Interviewer: What surface does this antibody Fv cover on its target, a DUF1918 domain-containing protein?

Designer: Mostly strands and their adjoining loops, where hydrophobic side chains lie beside charged ones. Every structure and outcome here is a computed prediction, not a measurement.

Interviewer: The target sequence is: MRATVGDRLVQHGRVVGQHDKVAEIVEVMGQEGNPPYRVRFEDGHEAVCSPGPDSEIRHKEMHTQL

The starting design is: VH: QVQLQESGPGLVKPSETLSLTCTVSGGPVLSMLSSWGWIRQPPGKGLEWIGSIYYRGSTKYNPSLKSRVTISVDTSKNQFSLKMNSMTAADTAVYYCARKELQLIPNFNPPPGPGFAYWGQGTLVTVSS VL: QSALTQPPSVSGAPGQRVAISCTGSSASSGGLGSIHWYQQLPRTAPKLLIYGNNQRPSGVPDRFSGSQSGTSASLVITGLQPEDEADYFCQSFDSSLDAKVFGTGTKVTVL

Structure prediction before any mutation:
Amino acid sequence: MRATVGDRLVQHGRVVGQHDKVAEIVEVMGQEGNPPYRVRFEDGHEAVCSPGPDSEIRHKEMHTQL
Amino acid sequence: QVQLQESGPGLVKPSETLSLTCTVSGGPVLSMLSSWGWIRQPPGKGLEWIGSIYYRGSTKYNPSLKSRVTISVDTSKNQFSLKMNSMTAADTAVYYCARKELQLIPNFNPPPGPGFAYWGQGTLVTVSS
Amino acid sequence: QSALTQPPSVSGAPGQRVAISCTGSSASSGGLGSIHWYQQLPRTAPKLLIYGNNQRPSGVPDRFSGSQSGTSASLVITGLQPEDEADYFCQSFDSSLDAKVFGTGTKVTVL
């Protein structure tokens, strides 16, 4: 698992009716983009996350026009 | 258990640089789950967050102060520091250091967010010629 | 400037209930983030009173409670006591500033 600051860490629901959970990666604490990550949730609080296999990285989309 | 103590000059001349140090006891300043902040309070007024420093040395600053603020860590002395350039009378305030404890999580069942749970006693810095 | 608005003062007699509002000034689509409350007794450092909207740290009496709904948060003190006379500040994260922000502060007076 490799990430950069600004990527999204996504945890998928494991049962019917569970929604995906998303946090922004605000710091990569491991080497070479590896966990752990400092993440920010939608309410602004932060935590240190060592994500499991149910998680994926969604890379930051480019929103700036050339 | 964790204790913080600010130290530094109480008087700074206009245009000069403020240097303050926070000494941490009862725990290491270099901790994956801790973040360290500086907050100030002009006499009789409210609180203003100046900035914070995190485990890998990354910093976040209040945008209104960012151009003149540096926060750093000295692990050998178990301290973190504030440097603020170009001081003016408007910067006269009590300066506090504080600690926020982050949580380690394996999944995204987000806990309630932490606050600044540990504070130094504060040090008054007066900017006067 | 602070982005969080609080009433400048509230007052109550001993034993009464007082409430302090904390309101975001932004019309942003996200509402308030997680809210923390600090008590500052005269000539002392702030003390964390409520975190994560409604959680009390160990040692904080249960007469202090917090809540949050939409763009507003509230700190409630029941059974008001003379030692509750202090300044109270809310604090949140402002995503548009990418910054921690404190409220304007509320002085609680015990009559």

With residues numbered sequentially along each chain, does heavy-chain Tyr54→Asn plus Phe108→Lys cost us anything in binding?

Designer: Yes, predicted binding falls sharply. Heavy-chain Tyr54, in CDR-H2, rests against target Arg38, while Phe108, in CDR-H3, sits in a patch including target Leu9, Val22 and Phe41. A charged lysine probably suits that patch poorly, but the variant cannot be placed reliably, and neither mutation can be blamed alone.

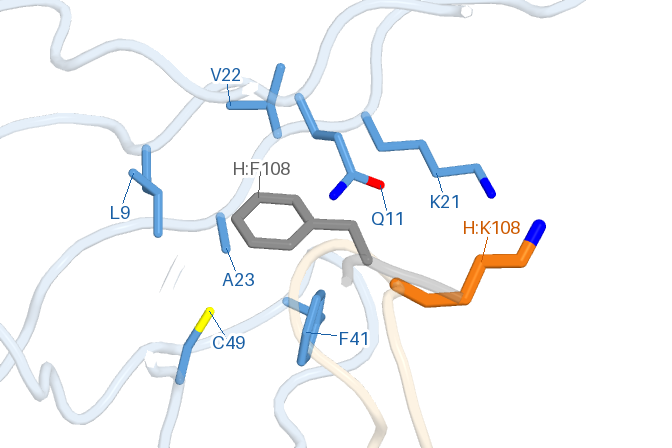
Heavy-chain Phe108→Lys laid onto the earlier pose, with the old side chain gray, the new one orange, and target residues including Leu9, Val22 and Phe41 blue. Only one of the repeated predictions is pictured each time, with dashes for its possible hydrogen bonds; the text counts only contacts that most of the models share.

Interviewer: What's the likely effect of heavy-chain Pro106→Thr?

Designer: Likely a gain in binding, making this the incumbent. The CDR-H3 proline only grazes the target, whereas threonine's backbone hydrogen-bonds to target Gln11 and Gly52. Removing the proline ring frees an amide and relaxes the backbone, which may outweigh a lost hydrogen bond between heavy-chain Ser58 and target Arg38.

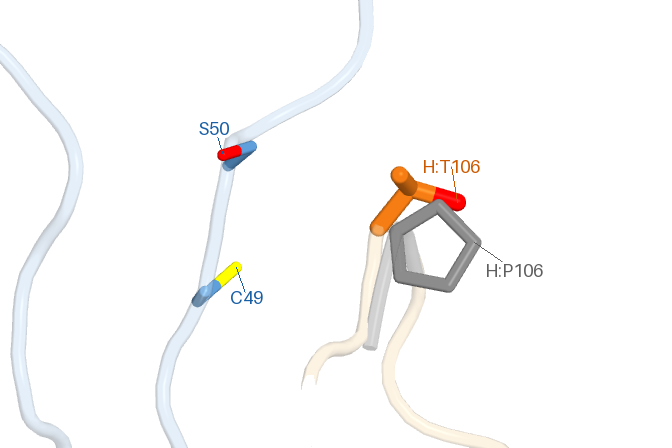
Heavy-chain Pro106→Thr beside target Cys49 and Ser50.

Interviewer: If heavy-chain Tyr55→Lys were adopted, would it be worth keeping?

Designer: No, predicted binding declines. This CDR-H2 tyrosine lies against target Met29, while lysine finds no lasting partner. Neighboring heavy-chain Arg56 also loses hydrogen bonds to target Glu27 and Met29, so the ring may steady the loop as well as cover the methionine.

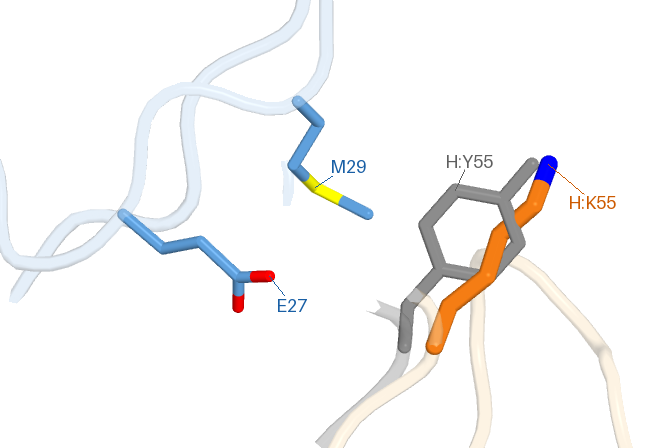
Heavy-chain Tyr55→Lys with target Glu27 and Met29.

Interviewer: Is the heavy-chain Gln103→Met variant an improvement over the incumbent?

Designer: No, it's predicted to be on par, so glutamine stays. Either residue pairs its backbone with that of target Val48, which suggests the side chain matters little at this CDR-H3 position.

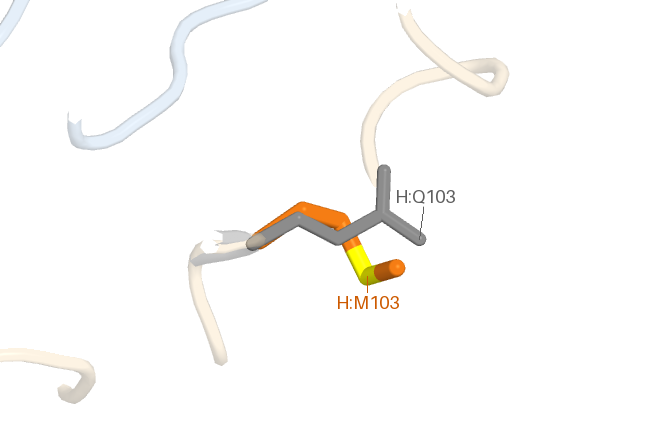
Heavy-chain Gln103→Met, with no target residue near enough to draw.

Interviewer: Consider heavy-chain Met32→Ile with Thr106→Pro. Does that raise, lower, or preserve binding?

Designer: It lowers predicted binding greatly, leaving no dependable pose. In the incumbent, heavy-chain Met32 in CDR-H1 touches target Met29 and Val48, and heavy-chain Thr106 bonds to target Gln11 and Gly52. Restoring proline presumably undoes the earlier gain, but the branched isoleucine's share is unknown.

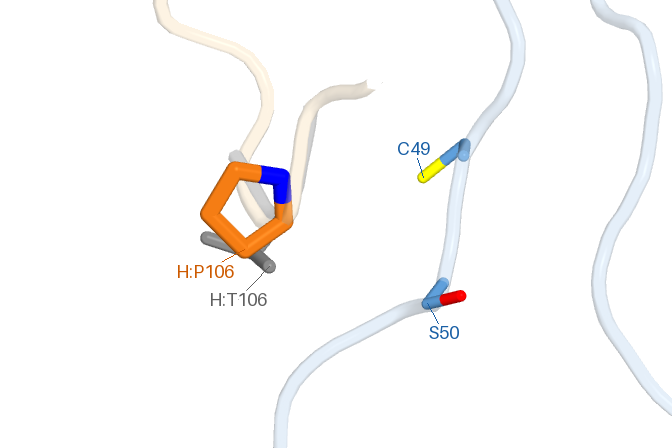
Heavy-chain Thr106→Pro beside target Cys49 and Ser50.

Interviewer: Does heavy-chain Met32→Gly cost us anything?

Designer: Yes, the modelled binding weakens. Glycine has no side chain to reach target Met29 and Val48. New hydrogen bonds appear in CDR-H2 while another disappears, and they apparently cannot replace the methionine's hydrophobic contact.

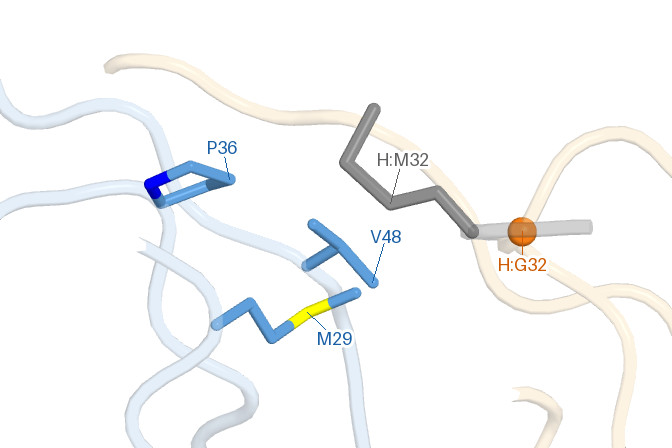
Heavy-chain Met32→Gly with target Met29, Pro36 and Val48.

Interviewer: What's the likely effect of heavy-chain Met32→Trp together with Ser58→His?

Designer: Likely a loss in binding. Tryptophan keeps target Met29 but trades Val48 for Pro36. In CDR-H2, histidine leans on target Glu27, which serine only brushes. Elsewhere, light-chain Ser34 loses its packing against target Asp43, and heavy-chain Lys60 nears the similarly charged target Arg40. The added bulk may disturb the fit, though neither mutation is isolated.

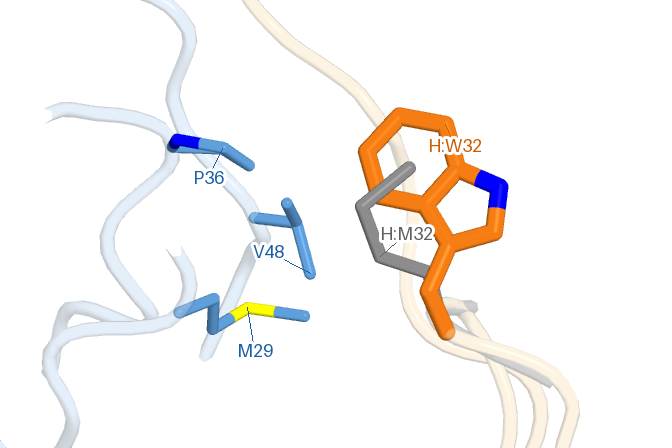
Heavy-chain Met32→Trp with target Met29, Pro36 and Val48.

Interviewer: Would heavy-chain Leu104→Val be worth keeping?

Designer: No, computed binding declines with it. This CDR-H3 leucine presses against target Val48, which the shorter valine scarcely reaches, and heavy-chain Met32 loses its contact there too. Being hydrophobic seems insufficient without the length.

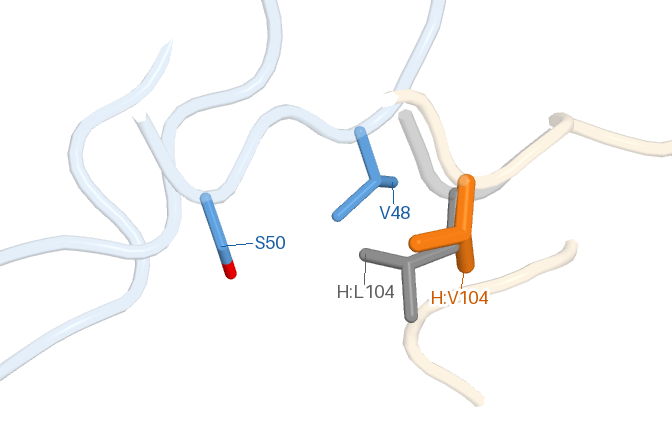
Heavy-chain Leu104→Val near target Val48 and Ser50.

Interviewer: Is the variant with heavy-chain Lys60→Glu and light-chain Phe93→Trp an improvement over the incumbent?

Designer: Yes, a predicted improvement, and both mutations carry forward. The CDR-H2 lysine has no stable contact, whereas glutamate forms salt bridges with target Arg38 and Arg40, despite lying near target Glu46. In CDR-L3, tryptophan covers target Arg40 and Gly44 as phenylalanine does. Light-chain Lys100 gains a salt bridge to target Glu46 but approaches Arg40, which loses its bridge to light-chain Asp98. The charge reversal is a plausible contributor, but the credit cannot be divided.

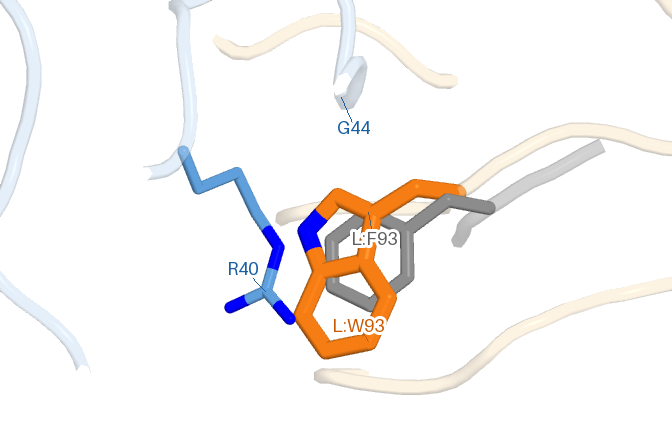
Light-chain Phe93→Trp with target Arg40 and Gly44.

Interviewer: Consider heavy-chain Tyr55→Phe with Leu102→Trp. Is binding raised, lowered, or preserved?

Designer: Lowered, in the prediction. Phenylalanine still meets target Met29 and adds a backbone hydrogen bond to Glu27. In CDR-H3, tryptophan retains leucine's contacts with target Arg38, Glu46 and Val48 and adds Ala47. However, heavy-chain Glu60 loses its bridge to target Arg38, and heavy-chain Thr106 its bond to target Gly52. The pair may gain local contact at the expense of more useful interactions.

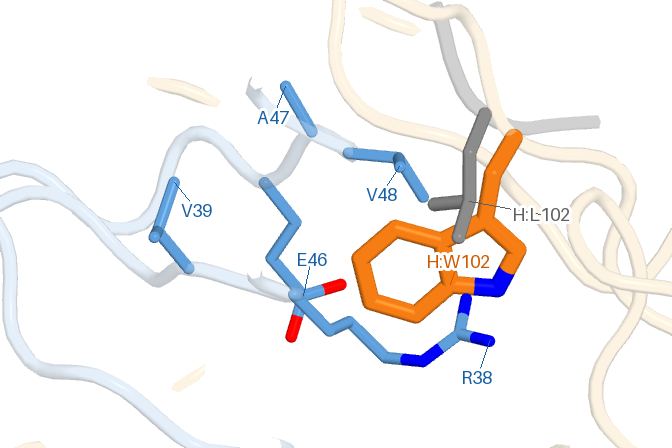
Heavy-chain Leu102→Trp among target Arg38, Glu46, Ala47 and Val48.

Interviewer: Does heavy-chain Phe108→Tyr with light-chain Trp93→Lys cost us anything?

Designer: Yes, a large loss of binding is predicted, and the pose shifts. Tyrosine gains a backbone hydrogen bond to target Lys21 but gives up Leu9, Ala23 and Phe41. Lysine loses tryptophan's hold on target Arg40 and Gly44. A hydroxyl in a hydrophobic patch and a positive charge near arginine could each hurt.

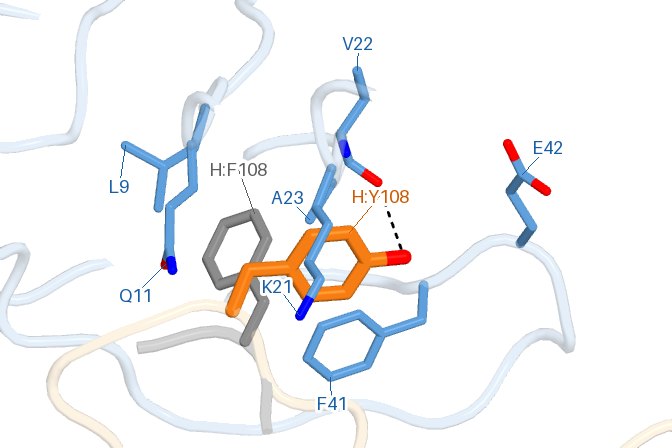
Heavy-chain Phe108→Tyr with target Leu9, Gln11, Lys21 and Phe41.

Interviewer: What's the likely effect of heavy-chain Phe108→Leu?

Designer: Likely a gain in binding, and it becomes the incumbent. Leucine keeps the backbone hydrogen bond to target Gln11 and nestles against Leu9, Lys21, Val22 and Phe41, exchanging Ala23 for Val10. A smaller nonpolar side chain may fit this patch more comfortably than a flat ring.

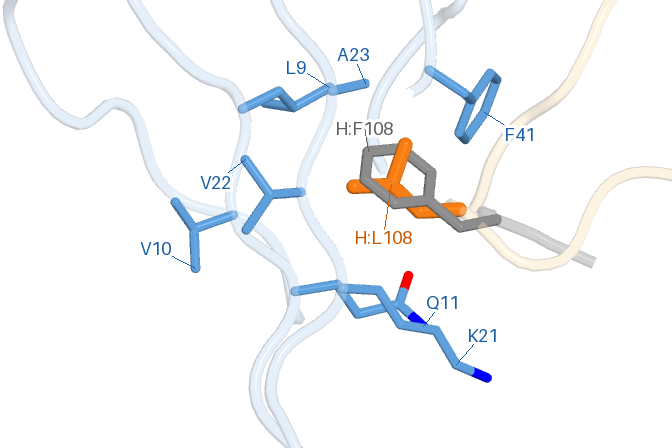
Heavy-chain Phe108→Leu with target Leu9, Val10, Val22 and Phe41.

Interviewer: If heavy-chain Leu33→Arg were adopted, would it be worth keeping?

Designer: Not especially; predicted binding barely changes, so leucine stays. This CDR-H1 leucine touches target Val48, while arginine makes no persistent contact, and some packing on target Met29 and Arg38 also goes. The contacts don't explain why those losses are tolerated.

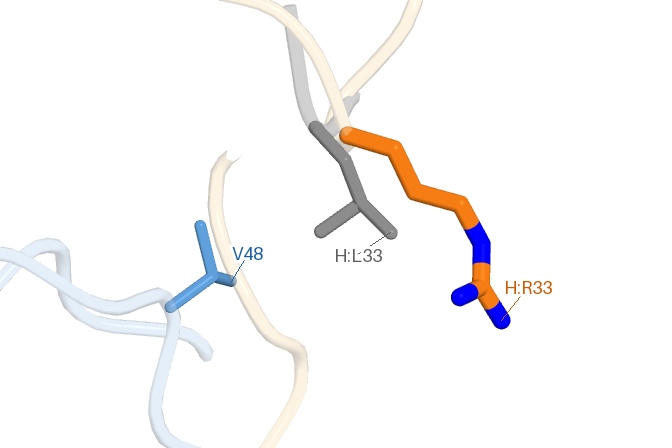
Heavy-chain Leu33→Arg near target Val48.

Interviewer: Is the heavy-chain Glu60→Asp variant an improvement over the incumbent?

Designer: No, its computed binding is on par, and glutamate stays. Aspartate still bridges to target Arg38 and Arg40, although target Glu46 loses its bonds to heavy-chain Tyr54 and light-chain Lys100. The negative charge seems to matter more than side-chain length.

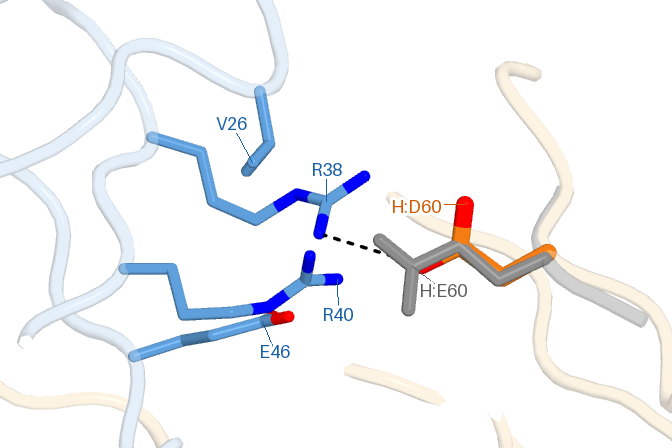
Heavy-chain Glu60→Asp with target Arg38, Arg40 and Glu46.

Interviewer: Consider heavy-chain Leu104→Gly. Does it raise, lower, or preserve binding?

Designer: It's expected to lower it. Leucine's contact with target Val48 all but vanishes, and target Glu46 loses its bonds to heavy-chain Tyr54 and light-chain Lys100. As with valine, the likely problem is insufficient reach.

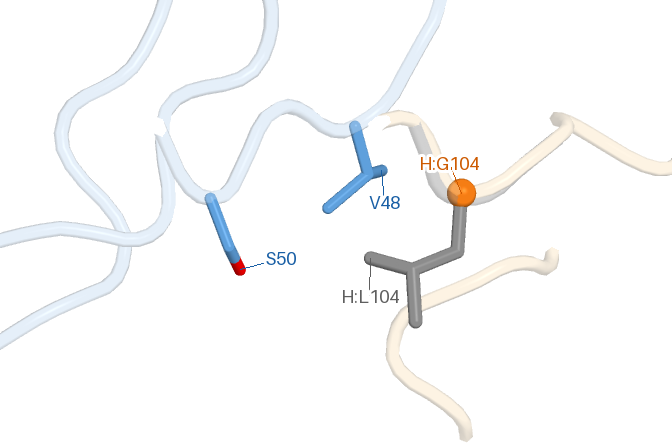
Heavy-chain Leu104→Gly near target Val48 and Ser50.

Interviewer: Which design comes out best overall?

Designer: The one carrying heavy-chain Lys60→Glu, Pro106→Thr and Phe108→Leu with light-chain Phe93→Trp. It is predicted to bind far better than the start, and its interface is modelled with confidence. Its sequence is: VH: QVQLQESGPGLVKPSETLSLTCTVSGGPVLSMLSSWGWIRQPPGKGLEWIGSIYYRGSTEYNPSLKSRVTISVDTSKNQFSLKMNSMTAADTAVYYCARKELQLITNLNPPPGPGFAYWGQGTLVTVSS VL: QSALTQPPSVSGAPGQRVAISCTGSSASSGGLGSIHWYQQLPRTAPKLLIYGNNQRPSGVPDRFSGSQSGTSASLVITGLQPEDEADYFCQSWDSSLDAKVFGTGTKVTVL

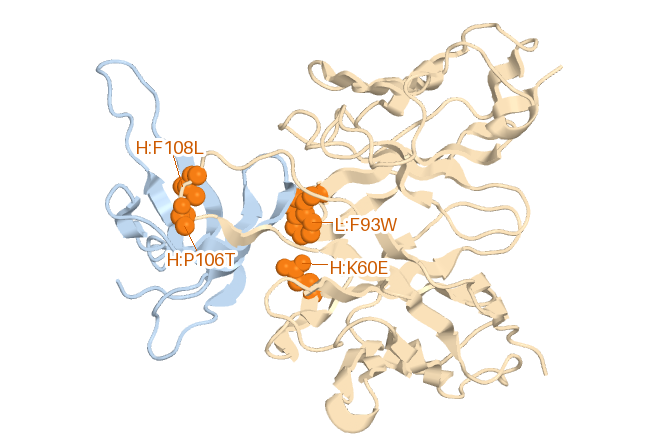
The whole final complex, with the target pale blue, the binder pale orange, and side chains that differ from the start as orange spheres.

Interviewer: So what does this target want from a binder?

Designer: The predictions favor a CDR-H3 that pairs with the target's backbone: heavy-chain Gln103 and Ile105 along target Val48 and Ser50, followed by threonine rather than proline at heavy-chain 106. Around that pairing, they favor nonpolar side chains of suitable size. Heavy-chain Leu104 reaches target Val48, heavy-chain Leu108 fits among target Leu9, Val22 and Phe41, and heavy-chain Met32 and Tyr55 cover target Met29. On the charged part of the surface, they favor either acidic residue at heavy-chain 60, facing target Arg38 and Arg40, alongside an aromatic ring at light-chain 93.

Interviewer: And what should a binder avoid?

Designer: The predictions disfavor shortening heavy-chain Leu104, stripping the side chain from heavy-chain Met32, or replacing heavy-chain Tyr55 with lysine. Less certainly, since the evidence comes from paired mutations, they disfavor tryptophan at heavy-chain 32 or 102, lysine at light-chain 93, and a charged or polar group at heavy-chain 108.